# A nanobody against a DUF4913 domain-containing protein

A phenylalanine sits on a helix of this DUF4913 domain-containing protein from Actinomycetes, in a site it shares with tryptophans and acidic residues. The binder is a nanobody (VHH). All structures and effects described here come from computer prediction, not measurement.

Target sequence: MTGTEPTDEEPEFFFADVFVFVSDYLAQMIRRRVNGASATWCPQWWEHPEAGARLSALWLAWEHLRKDPALGMSTWWLHHADPHLRVLMDADSGPFAACSPKDGHTAYPFDPLPVAPRPS

Starting nanobody: QVQLVESGGGLVQAGGSLRLSCAASGSTSRIALMGWYRQAPGKQRDFLAVIYSSGKTDYADSVKGRFTISRDNAKNTAYLQMNSLKVEDTAVYYCAAISLAGGFQQYWGQGTQVTVSS

Predicted complex (target, then binder):
Amino acid sequence: MTGTEPTDEEPEFFFADVFVFVSDYLAQMIRRRVNGASATWCPQWWEHPEAGARLSALWLAWEHLRKDPALGMSTWWLHHADPHLRVLMDADSGPFAACSPKDGHTAYPFDPLPVAPRPS
Amino acid sequence: QVQLVESGGGLVQAGGSLRLSCAASGSTSRIALMGWYRQAPGKQRDFLAVIYSSGKTDYADSVKGRFTISRDNAKNTAYLQMNSLKVEDTAVYYCAAISLAGGFQQYWGQGTQVTVSS
Repeated sequence: MTGTEPTDEEPEFFFADVFVFVSDYLAQMIRRRVNGASATWCPQWWEHPEAGARLSALWLAWEHLRKDPALGMSTWWLHHADPHLRVLMDADSGPFAACSPKDGHTAYPFDPLPVAPRPS
Repeated sequence: QVQLVESGGGLVQAGGSLRLSCAASGSTSRIALMGWYRQAPGKQRDFLAVIYSSGKTDYADSVKGRFTISRDNAKNTAYLQMNSLKVEDTAVYYCAAISLAGGFQQYWGQGTQVTVSS
């Protein structure tokens, strides 16, 4: 049986987790108007479940795509970073709509999506 | 799934100290962040402190120098050492954890009451 699963090393990450990725890389690199009018941001982004999920996915995509020196970062920006950031930072419809860089996090601004009752 | 149980709350005189504990159980291997929050009656929940799996910490300005967060990764337990307590620190204190299992999942404890008397 030659199919012993590789159990050796975990994939090597450049950033230890999504929190380091956001604080040390993404937040340092993104320099845009985020005044709460057309775009906004939340300093306590992890308080927003959708933001946590999107930024975690964005971080893992970065860790994979950085290994392709020709197209990796271009793909990461065009296919992953731009779409996620456009949703997250939309001051009208995004998950940070009730927050801002200046005023910080506003707790629980929106309800979960409704779901019809399950048959019992 | 992760369950969080806080302990160590109670009544303390102003100027005193308390140490809160938050024990995580269940699927705890991917917990990347543990944090402490508090909520006084009629107020929004306030961020106090977080500790990452790396050991790095961050604090709200209002508690810097008085509160210290720490973490025992082997026990999946976070601690909040609260010194120089003031009446304004009276609140229900909540533990939170972020697990990267399944992408990104947030969990909350049920809270422990801290009451600071003058």

Numbering is sequential along each chain and follows no antibody scheme. At the start, the binder's Ala32, Leu33, Tyr52, Ile98 and Phe104 surround the target's Phe19, while its framework Tyr37 hydrogen-bonds to the target's Trp46 and Glu47. Each variant is a single edit to the parent sequence, the best design so far.

## CDR2 and CDR3 around the aromatic patch

With Tyr52Glu in CDR2, the target is predicted to be engaged far worse than by the parent sequence. The tyrosine rests against the target's Phe19, whereas the variant has no reliable pose. In this parent, trading a ring for a negative charge near the target's Asp17 may be costly.

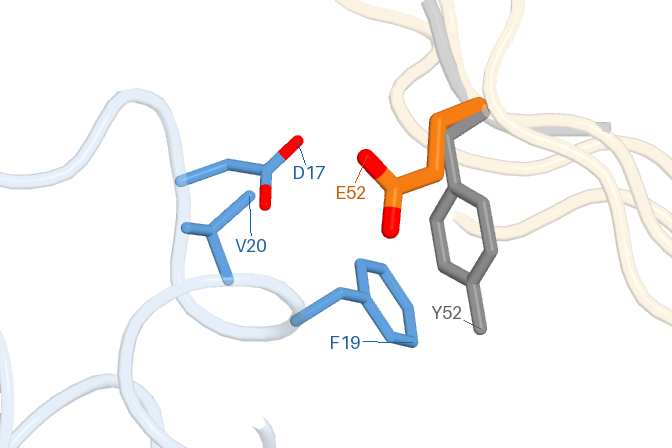
Tyr52Glu laid onto the parent's pose, with the old side chain gray, the new one orange and the target's Asp17, Phe19 and Val20 blue. The close-ups each come from a single predicted structure, whose polar contacts are dashed; some don't hold up in repeat predictions, and the text doesn't count them.

After Gly102Arg in CDR3, the predicted affinity is higher, and the edit is carried forward. Neither residue holds a steady target contact. Elsewhere, the binder's Val50 gains packing on the target's Trp46, and its Phe104 loses the target's Ala53. Arginine may restrict the loop or complement the site's acidity from a distance, but the contacts do not settle this.

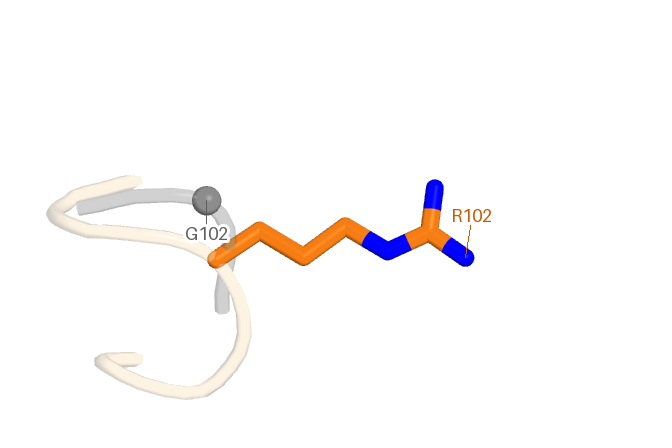
Gly102Arg, with no target residue close enough to draw.

The Val50Trp variant is expected to be far less able to bind the target. This CDR2 valine lies against the target's Trp46, and with tryptophan the complex cannot be placed with confidence. The space probably cannot take a bulky indole.

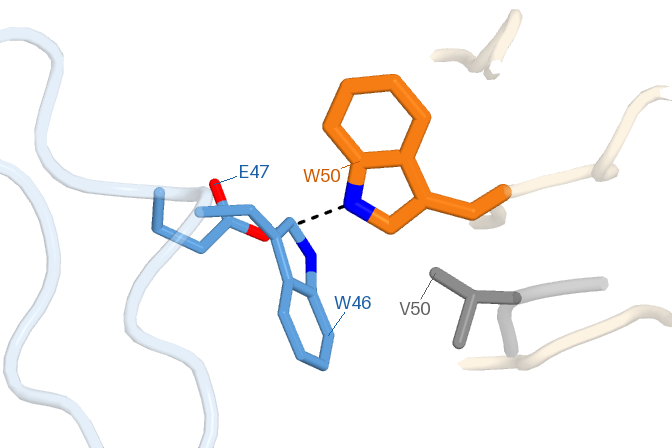
Val50Trp beside the target's Trp46 and Glu47.

Calculations indicate that Gly103Lys strongly disfavors complex formation. The CDR3 glycine only grazes the target's Ser56, yet lysine leaves no dependable pose. The loop may need glycine's small size or backbone freedom here.

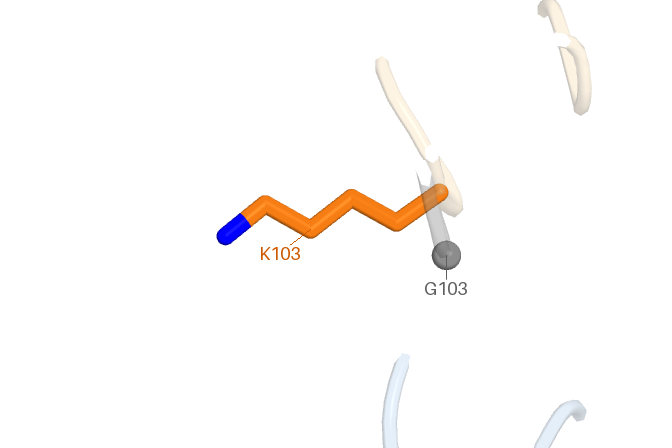
Gly103Lys, with no target residue near enough to show.

In this binder, Phe104Ser is predicted to reduce binding sharply. The CDR3 phenylalanine nestles among the target's Val18, Phe19, Trp45, Trp46 and Gly52, and the serine variant finds no convincing pose. A small polar side chain presumably leaves this hydrophobic pocket unfilled.

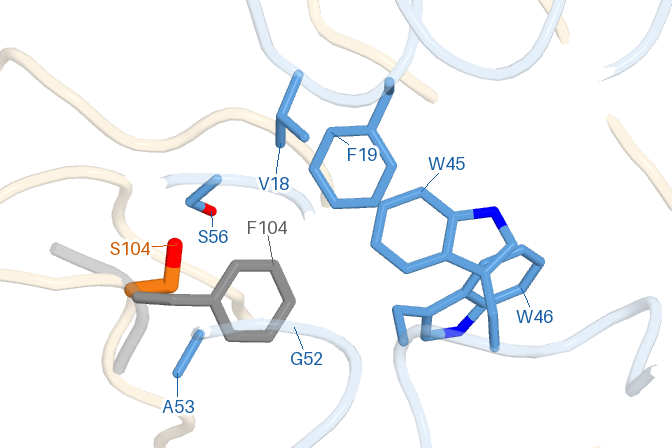
Phe104Ser laid onto the parent's pose, among target residues including Val18, Phe19, Trp45 and Trp46.

## CDR3 and CDR1 along the nonpolar surface

With Ile98Tyr in CDR3, the modelled target is engaged about as well as by the parent sequence, which is kept. Tyrosine retains isoleucine's packing on the target's Phe19, reaches its Trp46 and hydrogen-bonds to its Glu47. The binder's Lys56 and Gln106 gain hydrogen bonds to the target's Ser23 and Glu47, respectively, while the binder's Ser53 loses its bond to the target's Asp17. The added contacts bring no clear net benefit.

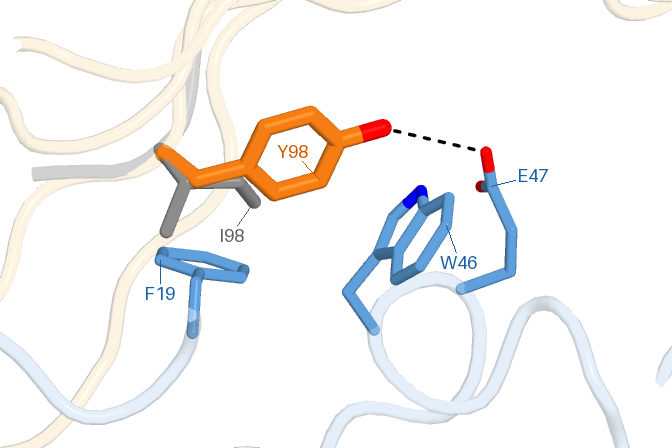
Ile98Tyr beside the target's Phe19, Trp46 and Glu47.

After Leu33Ile in CDR1, the computed affinity is lower. Both side chains touch the target's Phe19 and Trp46, but the binder's Ala32 and Ser53 lose contact with its Asp17. Branching nearer the backbone may nudge these neighbors out of place.

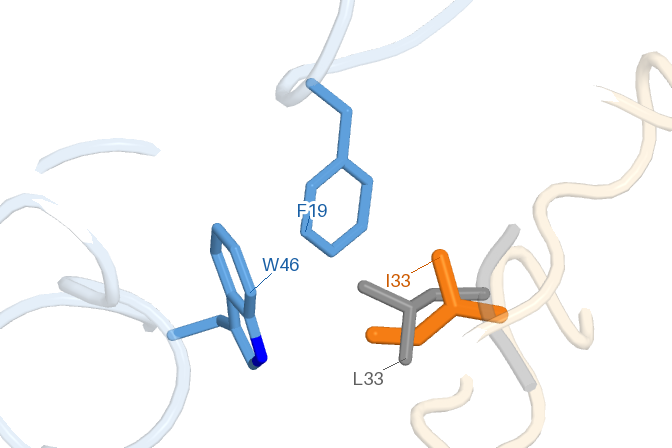
Leu33Ile against the target's Phe19 and Trp46.

The Phe104Val variant is predicted to leave the binder much less able to bind. Phenylalanine spans the pocket between the target's Phe19, Trp45 and Trp46, while valine yields no reliable pose. Hydrophobic character alone seems insufficient in so short a side chain.

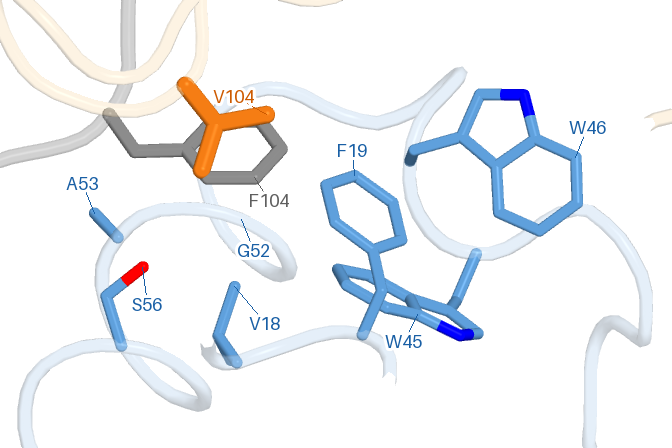
Phe104Val among target residues including Phe19, Trp45, Trp46 and Gly52.

Calculations indicate that Leu100Ile is roughly neutral toward complex formation, so the parent sequence stays. This CDR3 position keeps its contact with the target's Asp17 and exchanges the target's Val18 for Trp59. One nonpolar contact apparently substitutes for another.

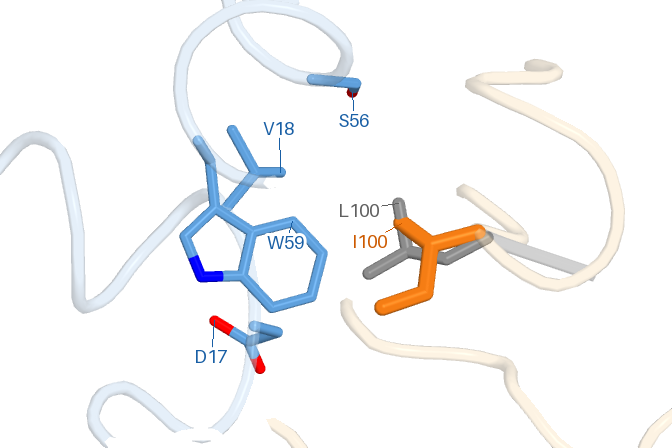
Leu100Ile near the target's Asp17, Val18, Ser56 and Trp59.

In this binder, Leu100Asn is expected to reduce binding greatly. Leucine's packing on the target's Asp17 and Val18 gives way to an uncertain pose. Asparagine is similar in size but polar, which suggests that this position needs a hydrocarbon side chain.

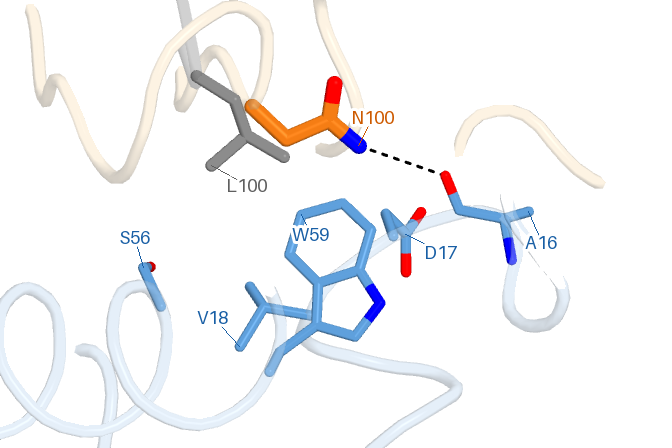
Leu100Asn near the target's Ala16, Asp17, Val18, Ser56 and Trp59.

## The CDR2 edge and the hydrophobic pocket

With Lys56Ile in CDR2, predicted engagement is far worse than with the parent sequence. Lysine only brushes the target's Ser23 and Asp24, but the isoleucine variant cannot be confidently placed. A positive charge near that aspartate may matter even without close contact.

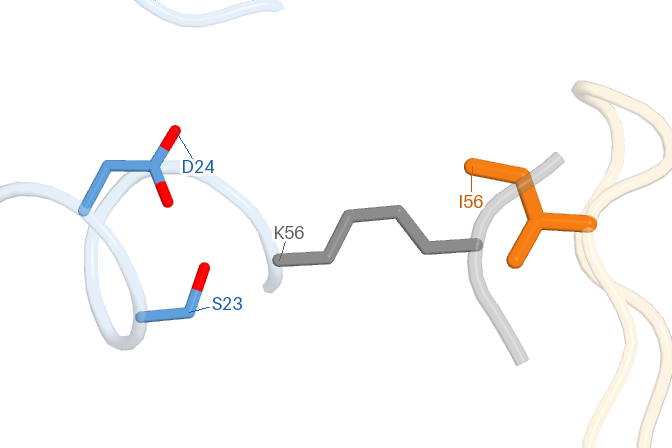
Lys56Ile near the target's Ser23 and Asp24.

After Phe104Ile, the modelled affinity is lower. Isoleucine keeps contact with the target's Gly52 but misses its Val18, Phe19, Trp45 and Trp46. The binder's Leu33 and Val50 also lose the target's Trp46. The penalty is milder than with serine or valine, consistent with a pocket that rewards nonpolar bulk.

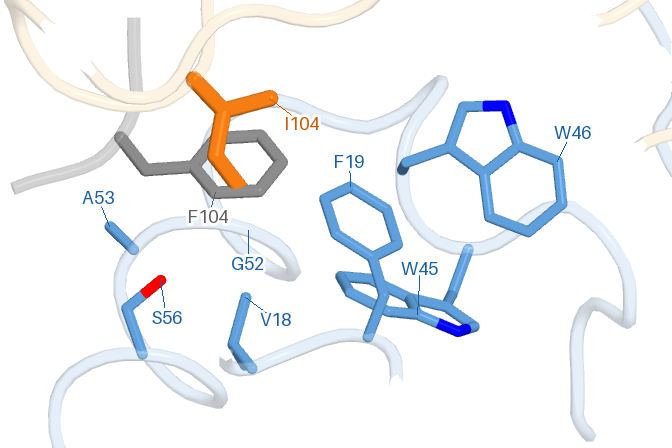
Phe104Ile among target residues including Val18, Phe19, Trp46 and Gly52.

The Asp58Phe variant is predicted to be better able to bind the target, and it becomes the parent sequence. The CDR2 aspartate has no steady contact, and phenylalanine only skims the target's Ser23, so direct packing explains little. Removing a negative charge facing an acidic site may help. In this new parent, the binder's Lys56 hydrogen-bonds to the target's Ser23 and forms a salt bridge with its Asp24.

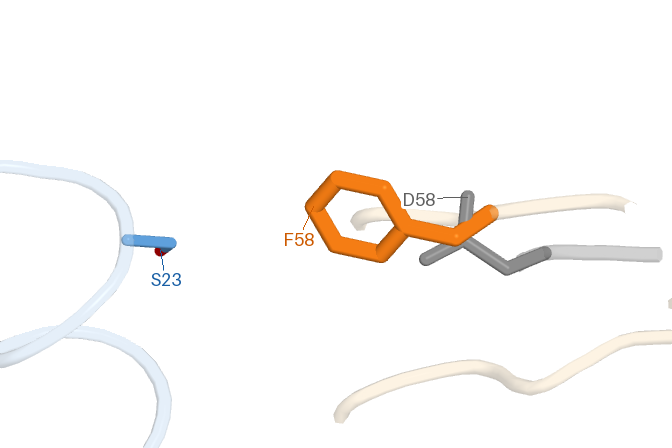
Asp58Phe near the target's Ser23.

## CDR1 against the target's rings

Calculations indicate that Ala32Ile strongly disfavors complex formation. Alanine fits against the target's Asp17 and Phe19, whereas isoleucine gives no trustworthy pose. There is probably too little room for a branched side chain.

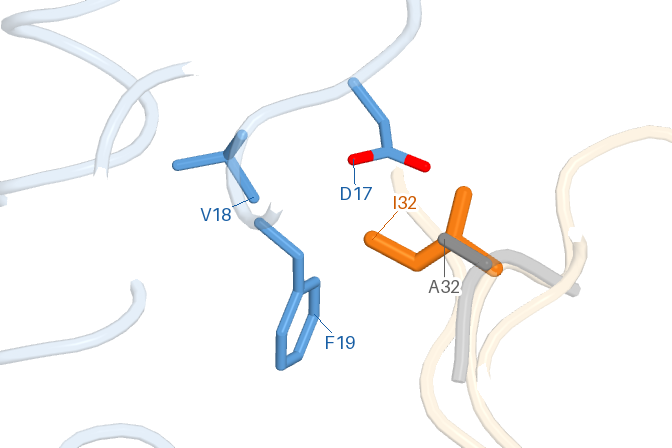
Ala32Ile beside the target's Asp17, Val18 and Phe19.

In this binder, Leu33Tyr is predicted to reduce binding sharply. Tyrosine keeps leucine's packing on the target's Phe19 and Trp46 and adds a hydrogen bond to that tryptophan. The binder's Phe104 gains the target's Ser56, but its Val50 loses the target's Trp46. As with isoleucine, a different shape here seems to unsettle the neighbors.

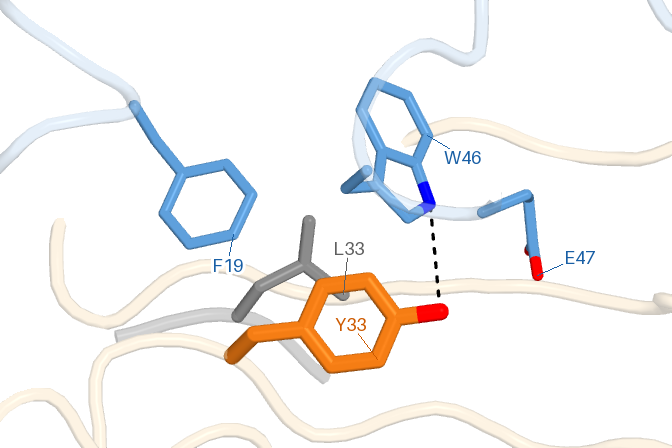
Leu33Tyr beside the target's Phe19, Trp46 and Glu47.

## Polar and charged positions in CDR2

With Lys56Tyr, the target is predicted to be engaged far worse than by the parent sequence. Tyrosine holds no steady contact, giving up lysine's bonds to the target's Ser23 and Asp24. The binder's Phe58 settles onto the target's Gln44 and Trp46, but its Tyr37 loses a hydrogen bond to that tryptophan and its Phe104 loses the target's Val18. The new packing apparently cannot offset these losses.

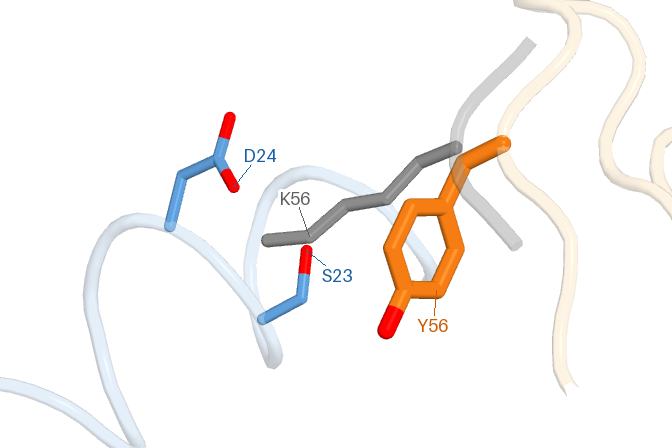
Lys56Tyr near the target's Ser23 and Asp24.

After Lys56Gln, the computed affinity is lower. Glutamine also fails to hold the target's Ser23 and Asp24, and the binder's Phe58 and Tyr37 change contacts as in the previous variant. A flexible polar side chain does less harm than isoleucine or tyrosine, but all lack the positive charge that likely suits this edge.

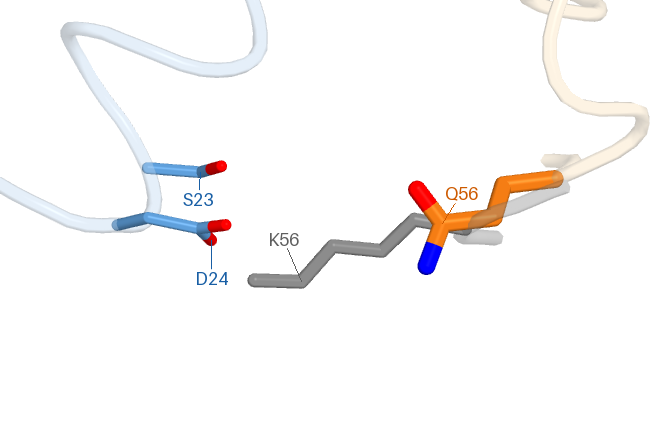
Lys56Gln near the target's Ser23 and Asp24.

The Tyr52Glu variant, made now from a parent with Arg102 and Phe58, is expected to be better able to bind, and the edit is kept. Glutamate still touches the target's Phe19 but gives up tyrosine's contact with its Val20. The binder's Arg45 gains packing on the target's Tyr108, and its Phe58 on the target's Gln44 and Trp46, while its Tyr37 loses the hydrogen bond to that tryptophan. The same edit fared far worse in the starting design. The intervening edits make the binder more positive and may let it afford a glutamate, though neither is isolated as the cause.

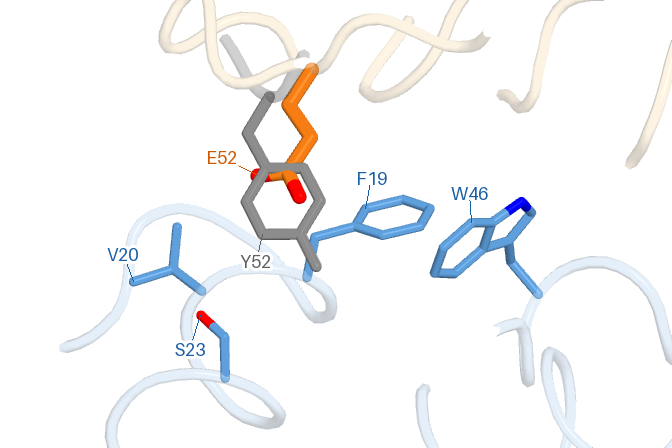
Tyr52Glu near the target's Phe19, Val20, Ser23 and Trp46.

## What this target wants from a binder

The best design carries Gly102Arg, Asp58Phe and Tyr52Glu. It has a confidently modelled interface and is predicted to bind far better than the start.

Final nanobody: QVQLVESGGGLVQAGGSLRLSCAASGSTSRIALMGWYRQAPGKQRDFLAVIESSGKTFYADSVKGRFTISRDNAKNTAYLQMNSLKVEDTAVYYCAAISLARGFQQYWGQGTQVTVSS

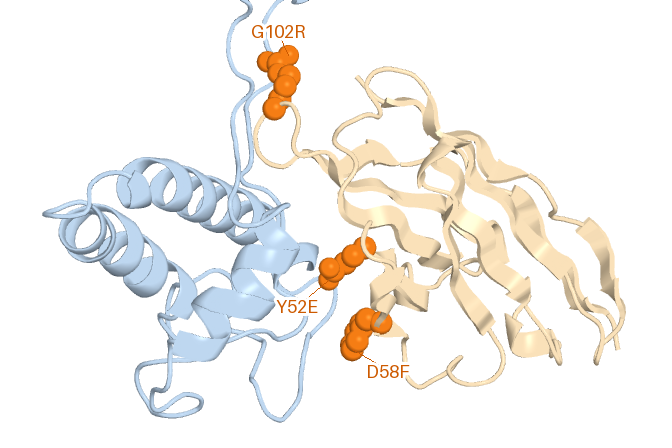
The whole final complex, with the target pale blue, the binder pale orange and the side chains that differ from the start as orange spheres.

The predictions favor a close nonpolar fit around the target's Phe19 and Trp46. On the binder, that means a large aromatic Phe104 in the pocket, leucine at 33, compact Ala32 and Val50, and leucine or isoleucine at 100. Position 98 accepts isoleucine or tyrosine. Gly103 is best left alone, its backbone hydrogen-bonding to the target's Ser56. The binder's framework also contributes, with Tyr37 on the target's Glu47, Phe47 on the target's Gln44, and Gln44 and Arg45 on the target's Tyr108.

Around this core, the predictions favor the binder's Arg102 and Phe58, with Glu52 helpful only in the parent that carries both. Lys56 beats every replacement tried, although its salt bridge is not seen in the final model. They argue against shrinking the binder's Phe104, crowding positions 32, 33, 50 or 103, making position 100 polar, and assuming that an extra hydrogen bond improves a design.